# Design review: a minibinder against ribosomal protein uL23

The target was large ribosomal subunit protein uL23 from *Mycolicibacterium smegmatis*.

Target sequence: ATITDPRDIILAPVISEKSYGLIEDNVYTFVVHPDSNKTQIKIAIEKIFDVKVDSVNTANRQGKRKRTRTGFGKRKSTKRAIVKLAAGSKPIDLFGAPA

Starting binder sequence: SPEEEAEMRLRLLAFRRSSLKLRRLVRAGASEGELDRILFMMTLIYREIRASPFEEIKRELEEAVEEFGRDPDARSWFERFMREVQ

Predicted structure:
Amino acid sequence: ATITDPRDIILAPVISEKSYGLIEDNVYTFVVHPDSNKTQIKIAIEKIFDVKVDSVNTANRQGKRKRTRTGFGKRKSTKRAIVKLAAGSKPIDLFGAPA
Amino acid sequence: SPEEEAEMRLRLLAFRRSSLKLRRLVRAGASEGELDRILFMMTLIYREIRASPFEEIKRELEEAVEEFGRDPDARSWFERFMREVQ
């Protein structure tokens, strides 16, 4: 089906001060396809970024209420994945990694 | 909101840094796989910023895209980027 391609599973990085601070702990946050599961997300991250994943936790996130008035309706609810890389894995370069 | 705007500026910074890194790595002969991973992240960030309401940040994003497109060494990668984003 449509969610077997790793690039259809990983939809966006979550870039904020909070998520940026977690990178030091090898923790990265992504917006992922809502129908994906932890195993699919792990495999997708490992394939896309050539890294080793220790664990994945997911969380659903409600769409912002304000945008429901613009004719879009509510932005679709999003699923986030909190991905911890295994010890010894190379980092994911989301931010133009330091030299 | 100021918080949302600050988050979009972090995304813009990430885009600019990734564009510079991509162009350096093209010149250094990096693998297509490594370059493709950088390009993928750039397309995701681009779409997220474009979907935002912050017009100044969107203008700065397009300036960064123009800078990417002016680099002759990365021309084929710029063309792939443009195809992916529209």

All structures and binding outcomes here were predicted, not measured.

## Trial 1: R11K/S18L/E48Y

On binder helix 1, Arg11 lay against target Ile15 and hydrogen-bonded to its backbone, while Ser18 grazed target Leu94 and Gly96. Glu48, on helix 2, brushed target Ala12 and Pro13. Following R11K/S18L/E48Y, the complex showed essentially unchanged predicted binding, and the starting design remained the current lead.

Lys11 kept the arginine's contacts, Tyr48 stayed peripheral, and Leu18 settled against target Leu94, Phe95 and Gly96. Losses elsewhere, including binder Leu10's contact with target Ser16, may have offset the added packing.

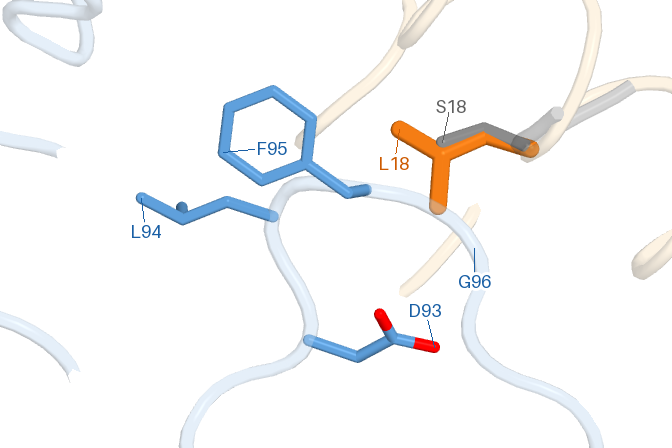
S18L beside target Asp93, Leu94, Phe95 and Gly96, with the old side chain gray, the new one orange and target residues blue. Each close-up shows one of several predicted models, with close polar atoms joined by dashes; the description keeps to bonds found in a majority of the models.

## Trial 2: R17G

Binder Arg17, on helix 1, rested against target Phe95 and Gly96. In the R17G variant, the binder's predicted hold was weaker, so arginine stayed.

Gly17 scarcely reached either residue. Removing the side chain probably cost packing, and glycine may also have loosened the helix.

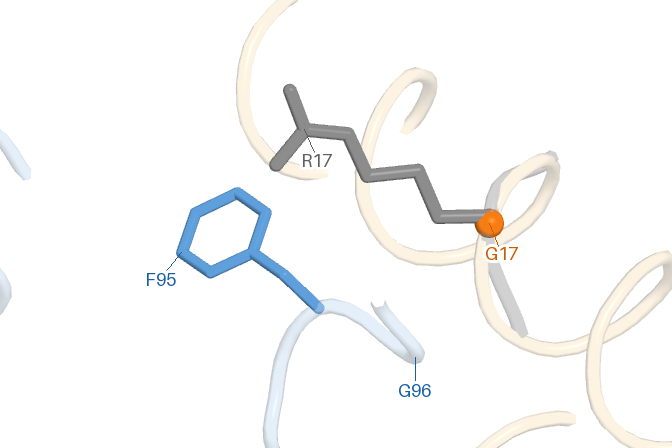
R17G beside target Phe95 and Gly96.

## Trial 3: E60R

Binder Glu60, on helix 3, had no consistent target contact. Introducing E60R was predicted to leave binding about the same, and it was not adopted.

Arg60 also stayed clear of the target, which probably explains why reversing the charge mattered little.

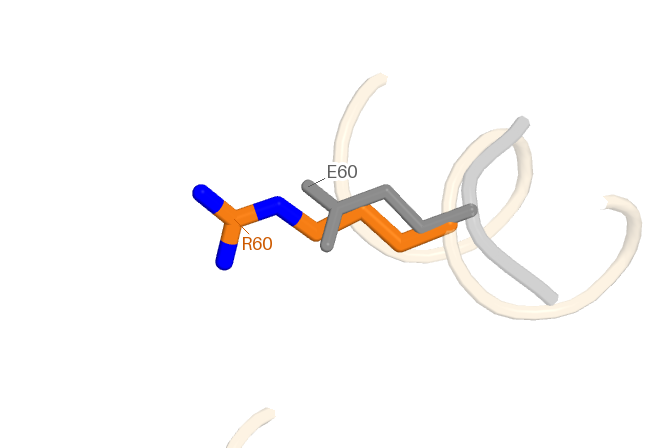
E60R, with no target residue near enough to draw.

## Trial 4: K21R

Binder Lys21, on helix 1, formed a salt bridge with target Asp93 and touched Gly96. Following K21R, the complex showed slightly impaired predicted binding, and lysine was retained.

Arg21 kept the bridge and added a hydrogen bond to the target's Asp93 backbone, but binder Glu7, Arg11 and Ala14 each lost an interaction. Accommodating the larger charged group may have shifted the helix.

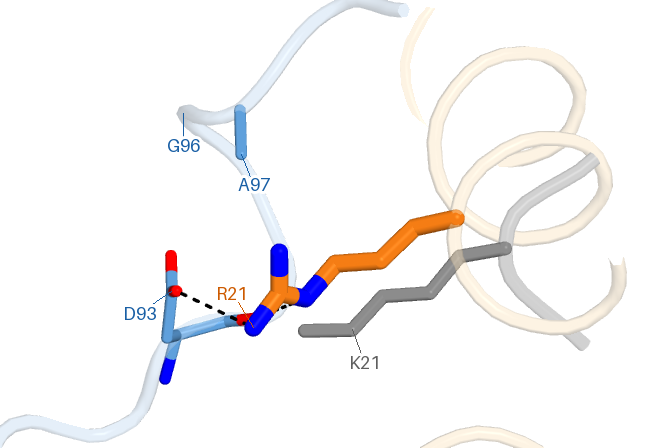
K21R beside target Asp93, Gly96 and Ala97.

## Trial 5: A14Q/F40Y

Binder Ala14, on helix 1, sat against target Phe95, and Phe40, on helix 2, against target Arg7 and Ile48. In the A14Q/F40Y variant, the predicted hold was far weaker, and the pair was dropped.

The binder could not be placed reliably, leaving no new contacts to interpret. Glutamine may have crowded target Phe95, but this trial could not separate the two replacements.

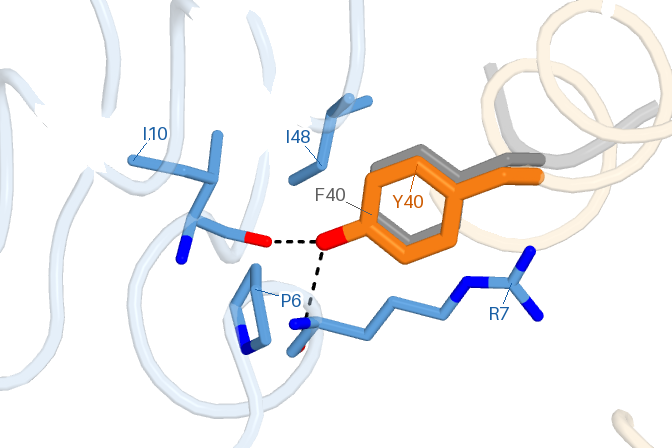
F40Y with target Pro6, Arg7, Ile10 and Ile48.

## Trial 6: S18N

Binder Ser18 only skimmed target Leu94 and Gly96. Introducing S18N was predicted to raise binding, and this variant became the current lead.

Asn18 hydrogen-bonded to the backbone of target Leu94, and binder Arg17 gained a bond to that of target Phe95. The longer amide side chain apparently reached the backbone more readily than serine had.

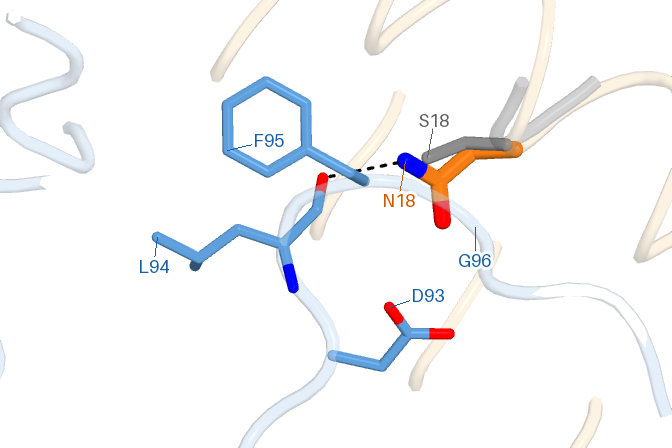
S18N beside target Asp93, Leu94, Phe95 and Gly96.

## Trial 7: L10Y/A14W/E48I

In the current lead, Leu10 lightly touched target Ile15 and Phe95, Ala14 sat against target Phe95, and Glu48 brushed target Ala12 and Pro13. Following L10Y/A14W/E48I, the complex showed severely impaired predicted binding, and none was kept.

No dependable bound arrangement emerged. Two aromatic residues one turn apart may have been too bulky. As in trial 5, enlarging binder Ala14 was a plausible but unisolated cause.

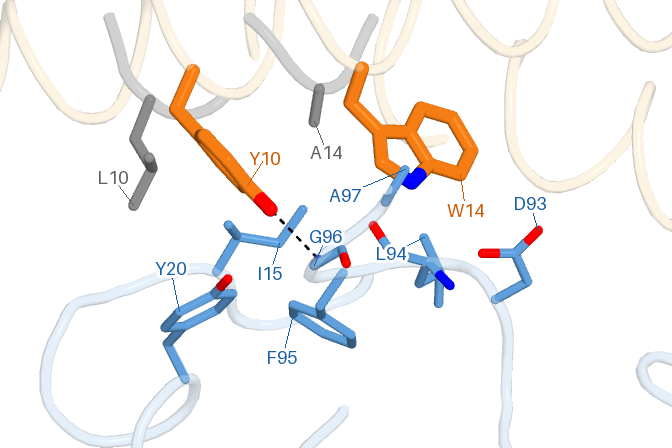
L10Y/A14W with target residues including Ile15, Tyr20, Leu94 and Phe95.

## Trial 8: R11N/R37Y

Binder Arg11 bonded to the backbone of target Ile15. Arg37, on helix 2, lay across target Ile48, Phe49 and Asp50, near the like-charged Lys90. In the R11N/R37Y variant, the modelled hold was much weaker, and the current lead stood.

Asn11 touched target Ile15 without the hydrogen bond, and Tyr37 retained only target Phe49. Binder Phe40 and Leu44 also lost packing. These losses probably outweighed any relief of charge repulsion.

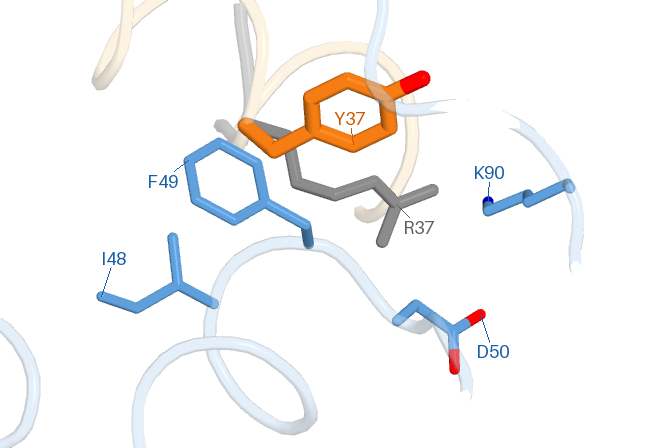
R37Y beside target Ile48, Phe49, Asp50 and Lys90.

## Trial 9: R11S/N18L/E48L

Binder Arg11 and Asn18 bonded to the target backbone at Ile15 and Leu94, respectively, while Glu48 just reached target Ala12 and Pro13. Introducing R11S/N18L/E48L was predicted to raise binding, and all three entered the current lead.

Both hydrogen bonds disappeared, and Ser11 and Leu48 made only glancing contact. However, Leu18 nestled against target Asp93, Leu94 and Gly96, and binder Lys21 and Ile45 gained packing. A closer fit may have repaid the lost bonds. Leu18 had brought no net gain with different partners in trial 1, so the credit belonged to the combination.

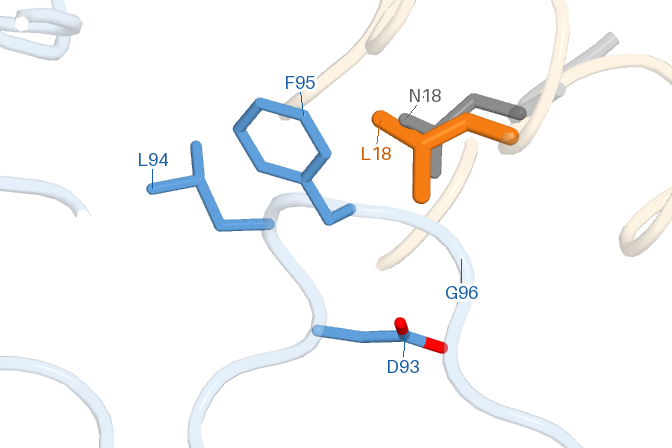
N18L beside target Asp93, Leu94, Phe95 and Gly96.

## Trial 10: L25I/F40Y

Binder Leu25, on helix 1, grazed target Ala99, while Phe40 lay against target Arg7, Ile48 and Phe49. Following L25I/F40Y, the complex showed slightly improved predicted binding, and both were carried forward.

Ile25 made no lasting contact, and Tyr40 kept the same neighbors, so the contacts did not explain the small gain. Tyrosine's acceptance here pointed to A14Q as the likelier problem in trial 5.

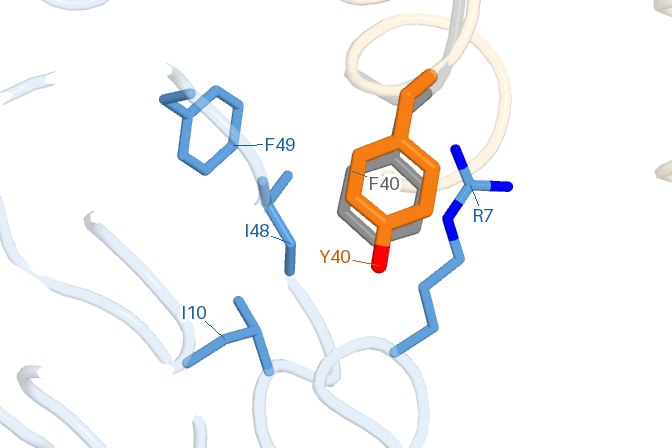
F40Y beside target Arg7, Ile10, Ile48 and Phe49.

## Trial 11: L18N/Y40F

Binder Leu18 rested on target Asp93 and Leu94, and Tyr40 on target Arg7, Ile48 and Phe49. In the L18N/Y40F variant, the computed hold was weaker, and neither reversion was kept.

Asn18 recovered its backbone bond and Phe40 preserved the ring's contacts, but binder Leu10, Leu13 and Lys21 lost packing. Leucine may have seated helix 1 better in this background, although the missing tyrosine hydroxyl could also have mattered.

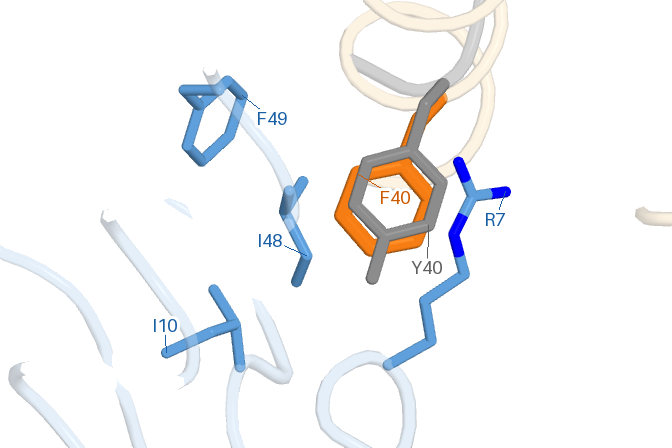
Y40F beside target Arg7, Ile10, Ile48 and Phe49.

## Trial 12: F81N

Binder Phe81, on helix 4, had no persistent target contact. Introducing F81N was predicted to lower binding sharply, so phenylalanine stayed.

Asn81 was also off the interface, yet the salt bridge to target Arg7 passed from binder Asp36 to Glu84. A small polar residue may have disrupted the hydrophobic packing that positioned the binder's helices.

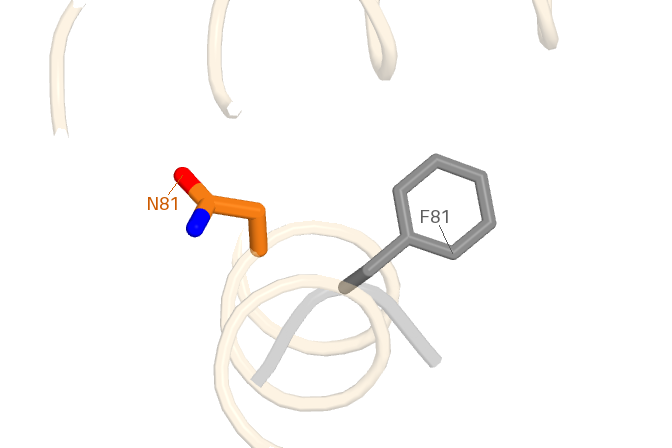
F81N, with the old binder overlaid on the new pose and no target residue near enough to draw.

## Trial 13: D36W/I38G

On binder helix 2, Asp36 formed a salt bridge with target Arg7, and Ile38 brushed target Asp93. Following D36W/I38G, the complex showed greatly impaired predicted binding, and the pair was discarded.

Neither new residue engaged the target steadily. Tryptophan removed the charge pairing and glycine may have destabilized the helix; either could have contributed.

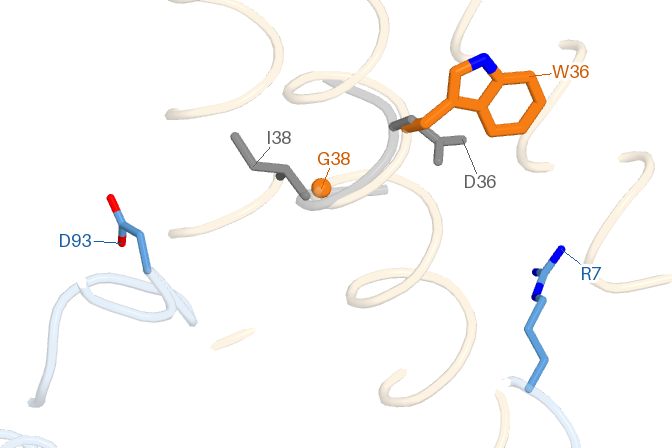
D36W/I38G with target Arg7 and Asp93.

## Trial 14: K21R

Binder Lys21 now lay along target Asp93, Gly96 and Ala97, with a salt bridge to the first and a backbone hydrogen bond to the last. In the K21R variant, the predicted hold was weaker, and lysine again stayed.

Arg21 retained only the interactions with target Asp93. Together with trial 4, this suggested that lysine's slimmer shape suited the site in a way that charge alone could not supply.

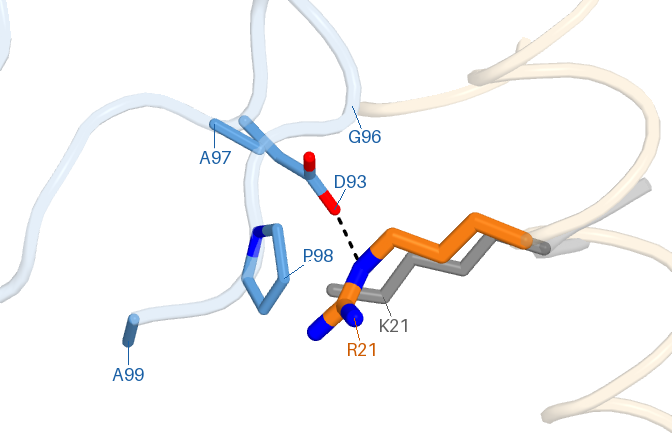
K21R beside target Asp93, Gly96, Ala97, Pro98 and Ala99.

## Trial 15: S11L/Y40F

Binder Ser11 hardly reached target Ile15, while Tyr40 met target Arg7, Ile48 and Phe49. Introducing S11L/Y40F was predicted to lower binding greatly, and the current lead was retained.

Leu11 made fuller contact with target Ile15, but Phe40 lost target Phe49, and binder Leu10, Leu13 and Arg17 lost interactions. Leucine may have displaced helix 1, though size alone was an unlikely cause, since arginine and lysine had fitted there. Its effect was not separated from that of Y40F.

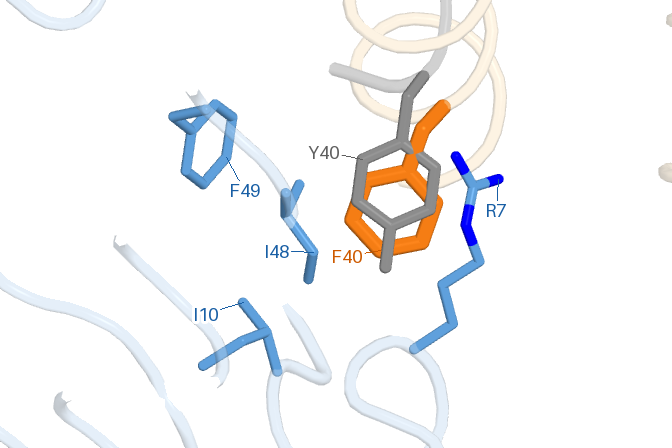
Y40F with target Arg7, Ile10, Ile48 and Phe49.

## What the target wants from a binder

The best design came from trial 10. It carried R11S/S18L/L25I/F40Y/E48L and was predicted to bind far better than the start, with a confidently modelled interface.

Final binder sequence: SPEEEAEMRLSLLAFRRLSLKLRRIVRAGASEGELDRILYMMTLIYRLIRASPFEEIKRELEEAVEEFGRDPDARSWFERFMREVQ

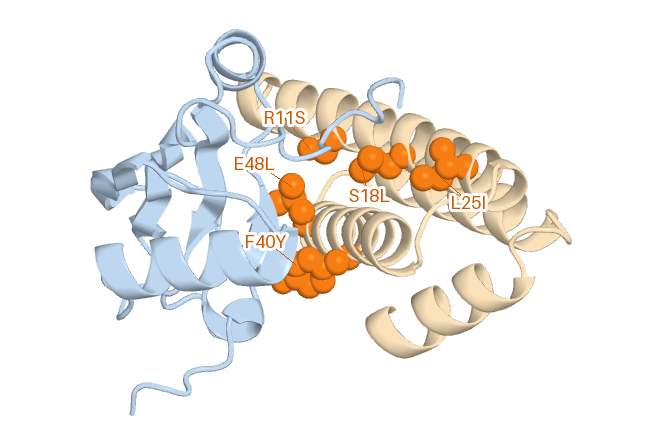
The final complex, with the target pale blue, the binder pale orange and side chains that differ from the start as orange spheres.

The predictions favored a helix 1 fitted closely to the target's Asp93–Ala97 stretch. On the binder, that meant Leu13 and a small Ala14 against target Phe95, a long Arg17 reaching its backbone, and lysine at 21 pairing with target Asp93. At binder position 18, asparagine beat serine, while leucine did best in combination with Ser11 and Leu48.

On helix 2, the favored design paired acidic Asp36 with target Arg7, laid Arg37 along target Phe49 and Asp50, and set aromatic Tyr40 against target Arg7, Ile48 and Phe49. Tyrosine's advantage over phenylalanine was never isolated. The binder's nonpolar Met41, Leu44, Ile45 and Leu48 covered the target patch around Ala12, Pro13 and Ile15, although the first three were never varied.

The predictions disfavored glycine at binder position 17, arginine at 21 and asparagine in place of the probably structural Phe81. With less certainty, because the replacements came in groups, they also argued against enlarging Ala14, putting leucine or asparagine at 11, or giving up Asp36, Arg37 or Ile38.